Mutating a nanobody against the UPF0102 protein ENJ01_10755

An arginine projects from a helix of the UPF0102 protein ENJ01_10755, from a Gammaproteobacteria bacterium, offering a binder both a charged tip and a long stem to pack against. The nanobody discussed here is modelled over that helix and its neighbouring strands and loops. All structures and changes in binding are computed, and none has been measured.

Target sequence: MEQDARGREAEDRALEFLRQQGMKLVARNFNSRYGEIDLIMQHREQGVIFVEVRYRHSHRWGSGAESVNGKKQAKLIRTALYFLQQNPRWQSMPARFDVIALGGGTQQIDWISDAFSVSAW

Starting nanobody: EVQLVESGGGLVQAGGSLRLSCAASGFTSYDYFEYWYRQAPGKEREWVAAITDTGIAAYADSVKGRFTISRDNSKNTVYLQMNSLKPEDTAVYYCNVILIGDDDDDEDYWGQGTQVTVSS

In silico complex, binder last:
């Protein structure tokens, strides 16, 4: 299967950006039979952040802020919930899902936080 | 086989509350995730909340702080407590269950829906 080199580059850029925001990497390319999550980050005060990285081509692309479609959203939600079930230390902390969208042609980064919330208990 | 029965919908004034129920039967396993979706007239169906078999919950931003999902495993029933209702919450609400094991287009089960109408 052909690996998208721009996808790997986009994830690297997103990870570095999130580290600069005070987050620590918990997991990268988390895979389960329920789905995949690009990055799982921890923030000292904000808790566990599940991150999807998107890359947009060319100068013609519109906003990178468009929301996740219904089927992909369902898979992301169940994968995040599965992660929390397997990692009890994160279950009592706030959790959220963020989208990092990288713009075409330049260093543009759109960070859409609180795309949905996860609550344990 | 698997059957999902929603109940609890109705007409309510803005600011009011409703509690939806989704009773499930026919499962050969207890390991399932339950979702609530809603669809307003002329709009695409949207996710509202989800809960695992152990009680971990997630909510769409539009409903967090107002809606609470919960589960009673002894009755195989999932509840959606809806508080501080707004006219934009008007929709048909659907219960959805996903059994663990499928990896393509997620074979899942849907109830027939229950109407929630919030008047201003």
């Amino acid at each position: 299967m052909e690996q998208d080199a721009r996808g790997r580059e986009a994830e690297d850029r997103a990870l570095e950006f999130l580290r600069q925001q005070g987050m620590k990497l918990v997991a990268r390319n988390f895979n389960s039979r329920y789905g995949e999550i690009d990055l799982i980050m921890q923030h000292r005060e904000q808790g566990v952040i599940f991150v999807e990285v998107r890359y947009r081509h060319s100068h013609r692309w519109g906003s990178g802020a468009e929301s996740v479609n219904g089927k992909k959203q369902a898979k992301l939600i169940r994968t995040a919930l599965y992660f929390l079930q397997q990692n009890p230390r994160w279950q009592s902390m706030p959790a959220r899902f963020d989208v990092i969208a990288l713009g075409g042609g330049t260093q543009q980064i759109d960070w859409i936080s609180d795309a949905f919330s996860v609550s344990a208990w | 086989e698997v059957q999902l029965v929603e109940s609890g919908g109705g007409l309510v004034q803005a600011g009011g509350s409703l509690r939806l129920s989704c009773a499930a039967s026919g499962f050969t396993s207890y390991d399932y995730f339950e979702y609530w979706y809603r669809q307003a007239p002329g709009k695409e169906r949207e996710w509202v909340a989800a809960i695992t078999d152990t009680g971990i919950a997630a909510y769409a931003d539009s409903v967090k702080g107002r809606f609470t999902i919960s589960r009673d495993n002894s009755k195989n029933t999932v509840y959606l407590q809806m508080n501080s209702l707004k006219p934009e919450d008007t929709a048909v609400y659907y219960c959805n269950v996903i059994l663990i094991g499928d990896d393509d287009d997620d074979e899942d089960y849907w109830g027939q829906g229950t109407q929630v109408t919030v008047s201003s």

Numbering is sequential along each chain and follows no antibody scheme, and the target's arginine is Arg78. Each design is made from the best so far, called the parent.

The first design puts aspartate in place of Ala58 and phenylalanine in place of Tyr59, both in CDR2. Ala58 rests on target Val118, and Tyr59 shares a backbone hydrogen bond with target Ser117. The pair is predicted to bind worse and is dropped. No reliable pose emerges. A charge beside a nonpolar surface could be responsible, but neither mutation is tested alone.

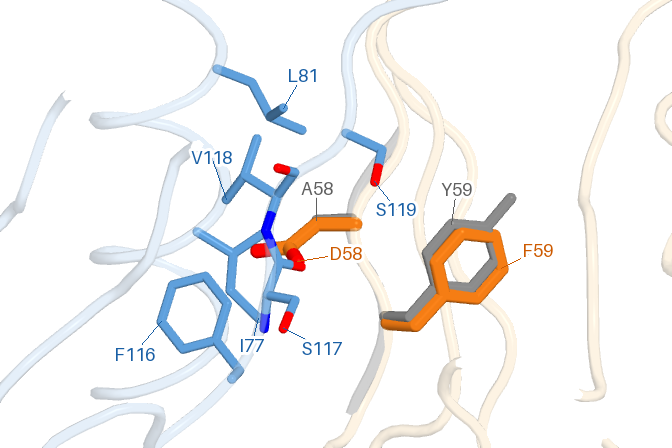
Aspartate in place of Ala58 and phenylalanine in place of Tyr59, laid onto the parent's pose near target Ser117 and Val118, with old side chains gray, new ones orange and target residues blue. Dashes in these pictures mark polar contacts in a single prediction; the text follows the consensus of the predictions, so the two can differ.

Next comes tyrosine in place of Phe33, a CDR1 residue lying against target Arg78. This is a predicted loss, and the parent stays. The variant cannot be placed with confidence, so it is only an inference that the added hydroxyl lacks room or a partner.

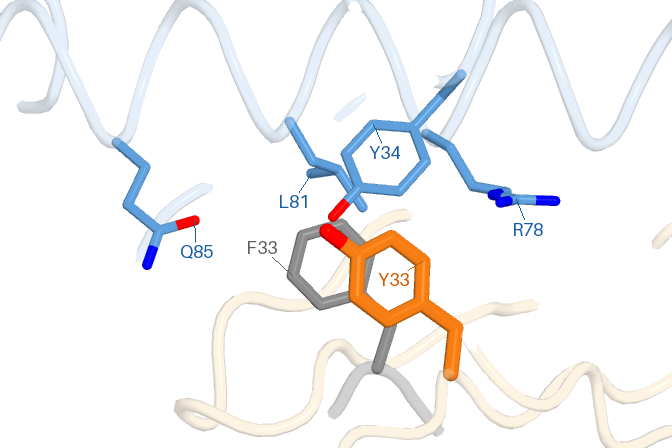
Tyrosine in place of Phe33, near target Tyr34, Arg78 and Leu81.

Isoleucine in place of Ala50 enlarges a CDR2 residue that just grazes target Ile77 and Leu81. The design is predicted to bind more weakly and is set aside. Its pose is uncertain, perhaps because a branched side chain is too bulky here.

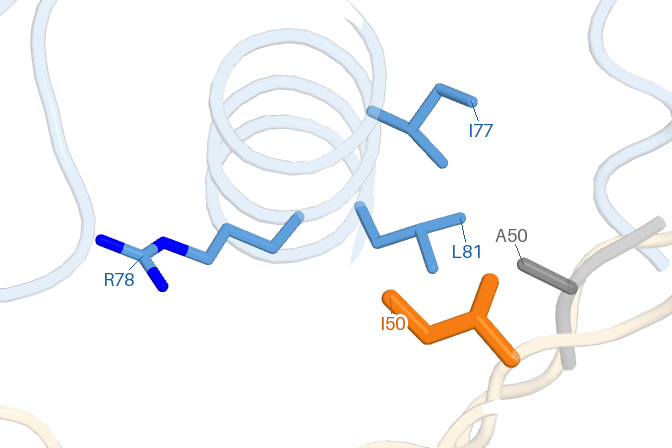
Isoleucine in place of Ala50, near target Ile77, Arg78 and Leu81.

Another design combines alanine in place of Tyr35 in CDR1 with tyrosine in place of Asp103 in CDR3. Tyr35 lightly brushes target Ala74, Ile77 and Arg78, and Asp103 just reaches target Lys75. The modelled interface deteriorates, so neither is kept. Without a trustworthy pose, the contacts cannot explain why.

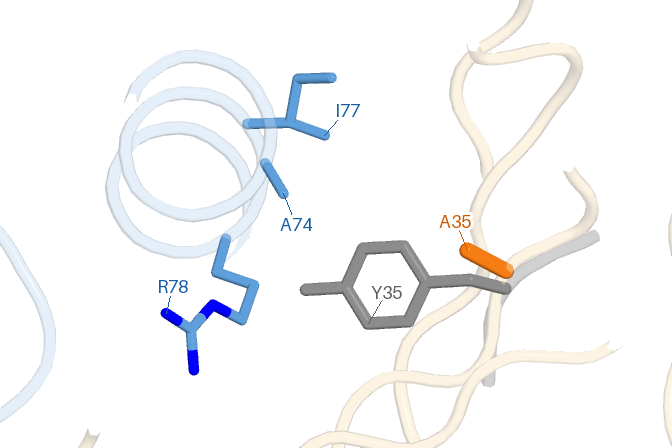
Alanine in place of Tyr35, near target Ala74, Ile77 and Arg78.

Leucine in place of Phe33 swaps the ring on target Arg78 for an aliphatic side chain. It is predicted to bind more tightly and becomes the parent. Leu33 keeps the Arg78 contact, binder Ala58 gains packing on target Leu81, and binder Thr52 stops packing on target Gln85. The smaller residue may let this version of CDR2 settle differently.

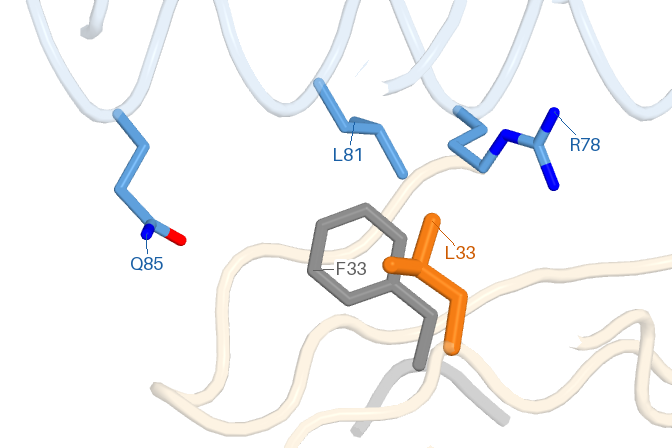
Leucine in place of Phe33, near target Arg78, Leu81 and Gln85.

On that parent come isoleucine in place of Leu33, which touches target Arg78, and leucine in place of Ala58, which now touches target Leu81 and Phe116. The modelled interface improves, and both are carried forward. Ile33 reaches target Arg78, Leu81 and Tyr82, while Leu58 nestles among target Ala80, Leu81, Leu84 and Phe97. The nanobody shifts, giving up backbone hydrogen bonds to target Ser117 and Ser119, and its Lys64 bonds to the backbone of target Ala95. Broader hydrophobic burial probably outweighs the lost bonds, though the credit cannot be divided.

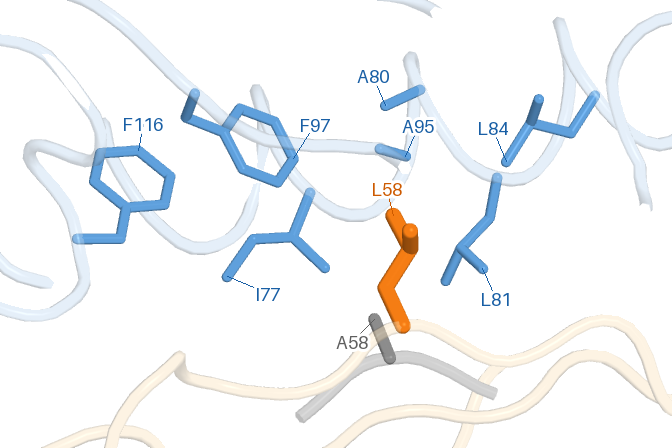
Leucine in place of Ala58, near target Ala80, Leu81, Leu84 and Phe97.

In CDR3, phenylalanine in place of Ile100 alters another neighbour of target Arg78. Binding is predicted to be weaker, so isoleucine stays. Phe100 packs against target Tyr34 and Arg78 and makes a backbone hydrogen bond to target Arg33, but binder Ile33 loses target Tyr82. New contacts in one loop may come at another's expense.

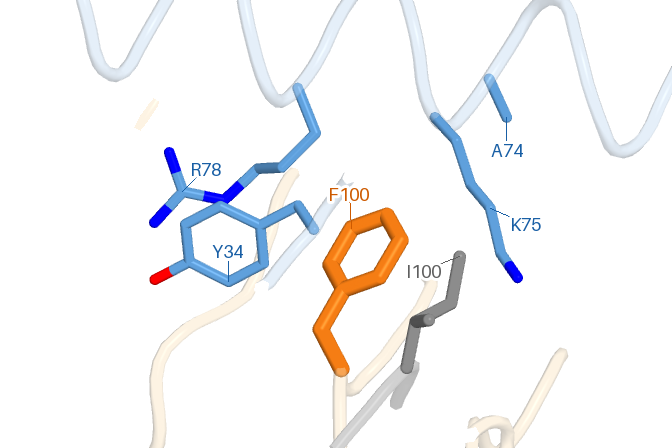
Phenylalanine in place of Ile100, near target Tyr34 and Arg78.

The next design has isoleucine in place of Thr52, tyrosine in place of Leu58 and glutamate in place of Ile98. In CDR2, Thr52 touches target Leu81 and hydrogen bonds to target Gln85, and Leu58 occupies the hydrophobic patch. Ile98 in CDR3 skims target Ala74 and Arg78. The result is a predicted loss, and the parent stands. The nanobody adopts a different pose, with Ile52 on target Ala74 and Arg78, Tyr58 bonded to the backbone of target Gly70 and Ala74, and Glu98 in a salt bridge with target Lys75. These contacts apparently do not repay the loss of the old arrangement.

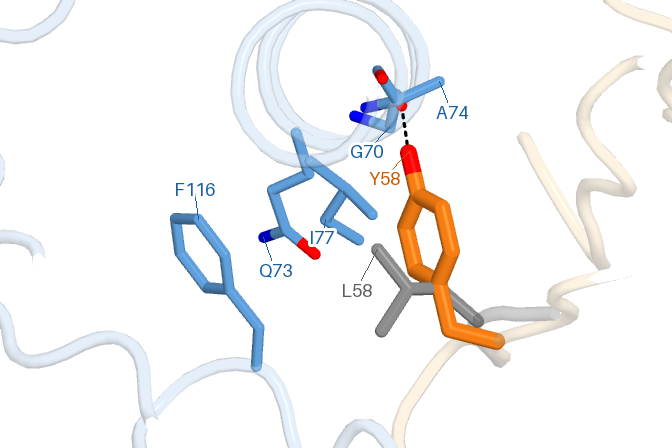
Tyrosine in place of Leu58, with the parent laid onto the new pose, near target Gly70, Gln73, Ala74 and Ile77.

Glycine in place of Asp31, leucine in place of Tyr35 and glycine in place of Leu58 arrive together. Asp31 in CDR1 makes a backbone hydrogen bond to target Tyr82. Tyr35 now lies on target Ala74 and Ile77, bonding to the Ala74 backbone, and Leu58 covers its patch. Predicted binding is far worse, and all are discarded. No dependable pose is found. Lost packing, a missing hydroxyl and a floppier backbone could each contribute.

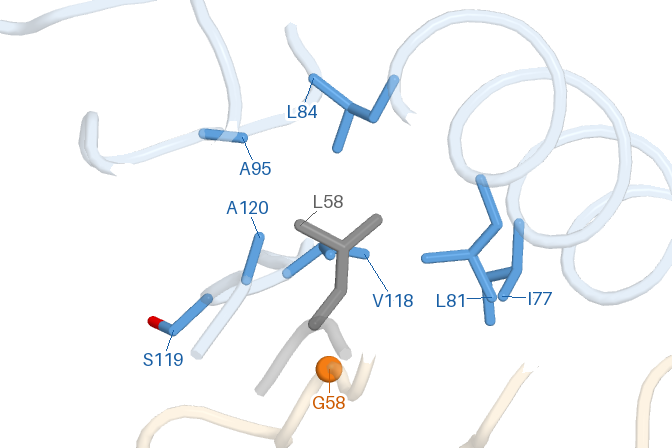
Glycine in place of Leu58, near target Ile77, Leu81 and Leu84.

Asparagine in place of Thr54 changes a CDR2 residue that both packs against and hydrogen bonds to target Gln85. The modelled interface deteriorates, and threonine is retained. Asn54 hardly reaches Gln85, and binder Ile33 loses target Tyr82. Both side chains are polar, so the difference is probably one of geometry.

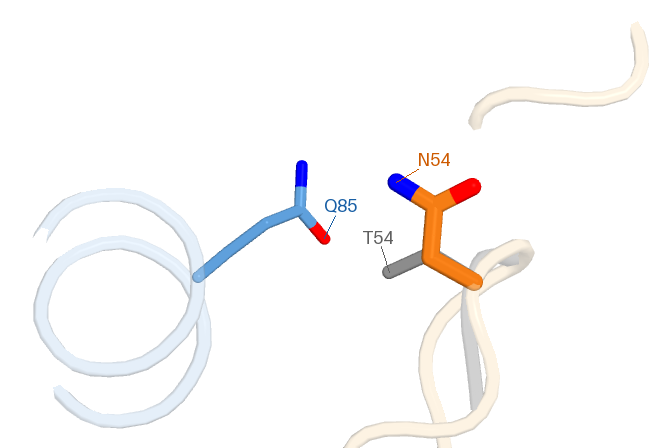
Asparagine in place of Thr54, beside target Gln85.

Then come asparagine in place of Thr52, alanine in place of Ile98 and valine in place of Leu99. Thr52 contacts target Leu81 and Gln85, Ile98 grazes target Ala74 and Arg78, and its CDR3 neighbour Leu99 has no lasting target contact. This is a predicted gain, giving a new parent. Asn52 preserves threonine's packing and hydrogen bond, while Ala98 and Val99 make no consistent contact. Binder Ile56 picks up target Leu81 as binder Ile33 releases target Leu81 and Tyr82. The contacts do not clearly explain the gain.

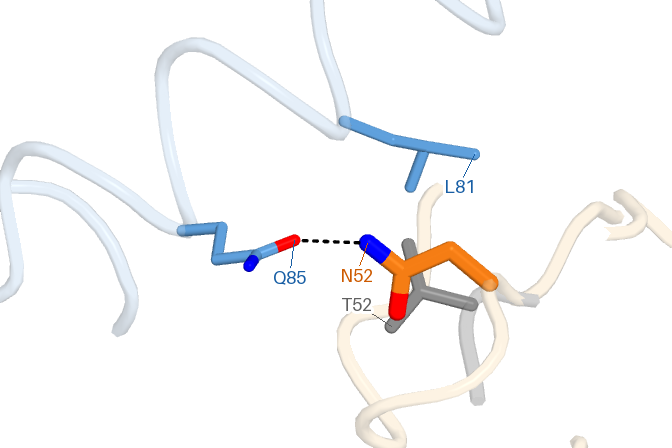
Asparagine in place of Thr52, near target Leu81 and Gln85.

Aspartate in place of Tyr35 replaces the side chain that covers target Ala74 and Ile77 and bonds to the Ala74 backbone. The design is predicted to bind much more weakly and is dropped. Asp35 only brushes target Ile77 and Arg78. Binder Asp108 gains a salt bridge to target Arg78, but binder Trp47, Thr54 and Ile100 all lose packing. A short carboxylate probably cannot supply tyrosine's reach or nonpolar surface.

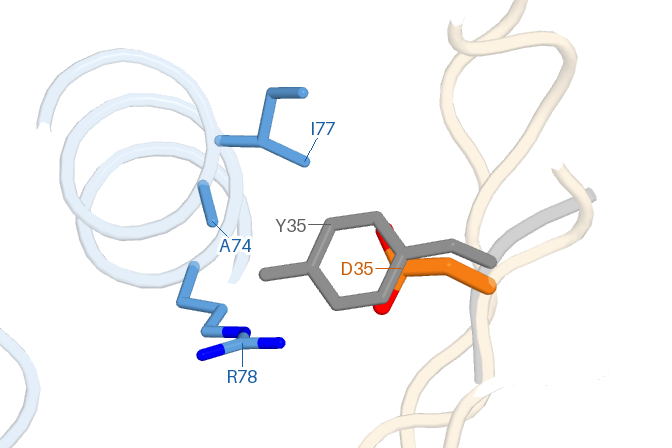
Aspartate in place of Tyr35, near target Ala74, Ile77 and Arg78.

Serine in place of Ile51 and threonine in place of Ile56, both in CDR2, are joined by phenylalanine in place of Asp103. Ile56 sits against target Leu81, Leu84, Gln85 and Gln91, whereas Ile51 merely skims target Leu81 and Asp103 target Lys75. A large predicted loss leaves the parent unchanged. The pose is unresolved. A more polar CDR2 may be the trouble, but no single mutation can be blamed.

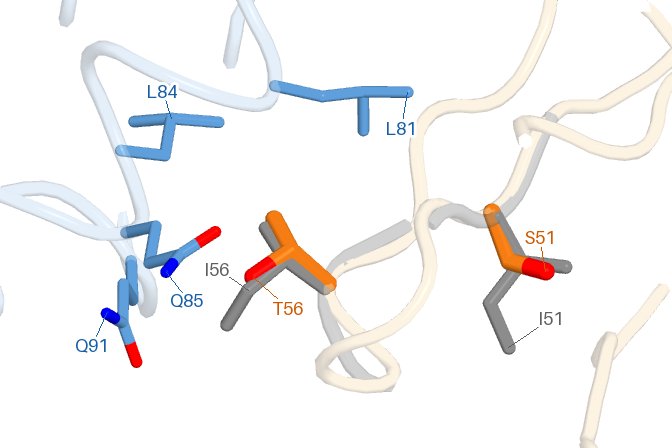
Threonine in place of Ile56 and serine in place of Ile51, laid onto the parent's pose near target Leu81, Leu84, Gln85 and Gln91.

Tyrosine in place of Ile56 changes only the residue facing target Leu81, Leu84, Gln85 and Gln91. It is predicted to bind far worse, and isoleucine remains. No convincing pose results, possibly because the long, rigid ring cannot fit where a compact branched chain does.

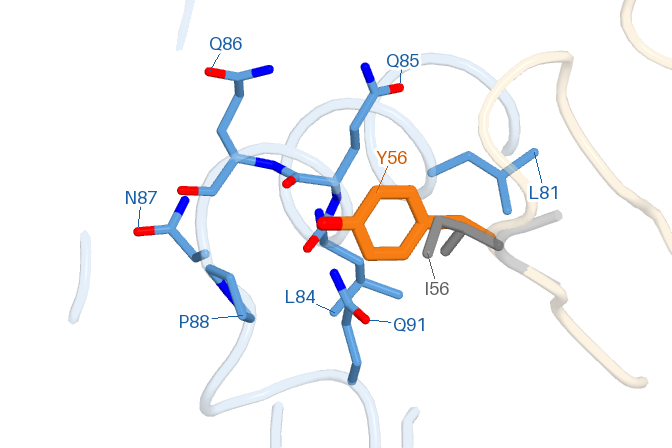
Tyrosine in place of Ile56, near target Leu81, Leu84, Gln85 and Gln91.

Phenylalanine in place of Ile33 restores the starting residue at a position that now packs only against target Arg78. The modelled interface improves, and the mutation is kept. Phe33 spans target Tyr34, Arg78 and Leu81, and binder Asp31 gains packing on that tyrosine, though binder Thr54 loses packing on target Gln85. Since leucine outdid phenylalanine earlier, the ring's value seems to depend on the shifted pose and the intervening mutations.

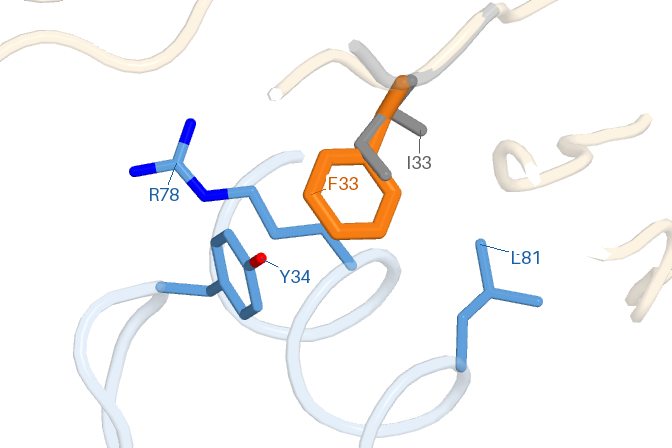
Phenylalanine in place of Ile33, near target Tyr34, Arg78 and Leu81.

That design is the best overall: EVQLVESGGGLVQAGGSLRLSCAASGFTSYDYFEYWYRQAPGKEREWVAAINDTGIALYADSVKGRFTISRDNSKNTVYLQMNSLKPEDTAVYYCNVAVIGDDDDDEDYWGQGTQVTVSS

It is predicted to bind far better than the start, from which it differs by Asn52, Leu58, Ala98 and Val99.

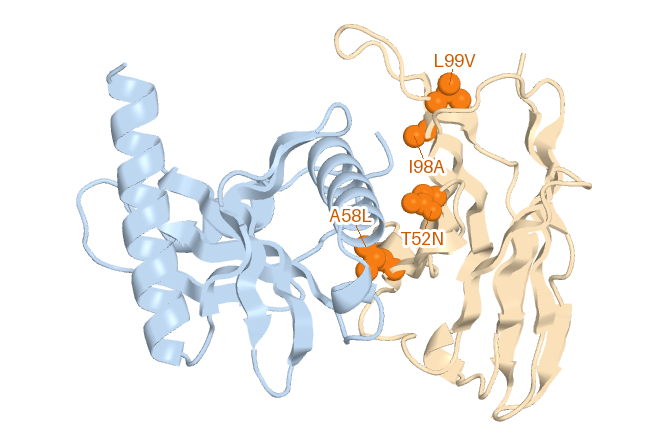
The final complex, with the target pale blue, the binder pale orange and the side chains that differ from the start as orange spheres.

The predictions favor a binder that covers the target's nonpolar surface around Ile77, Leu81, Leu84 and Phe97. On the nanobody, that means aliphatic Ile56 and Leu58, framework Trp47, and Tyr35 with both its ring and its hydrogen bond. Binder position 33 wants a hydrophobic side chain against target Arg78, with the best shape depending on its surroundings, and isoleucine is preferred to phenylalanine at position 100. Polar contacts complete the modelled interface: binder Asn52 bonds to target Gln85, and binder Asp31 and Asp106 pair with target Arg33 and Arg78, respectively.

The predictions disfavor extra bulk at binder positions 50 and 56, tyrosine at 33 in the starting context, aspartate at 35 and asparagine at 54. They also argue against accepting a new salt bridge or hydrogen bond at the cost of established packing along the helix.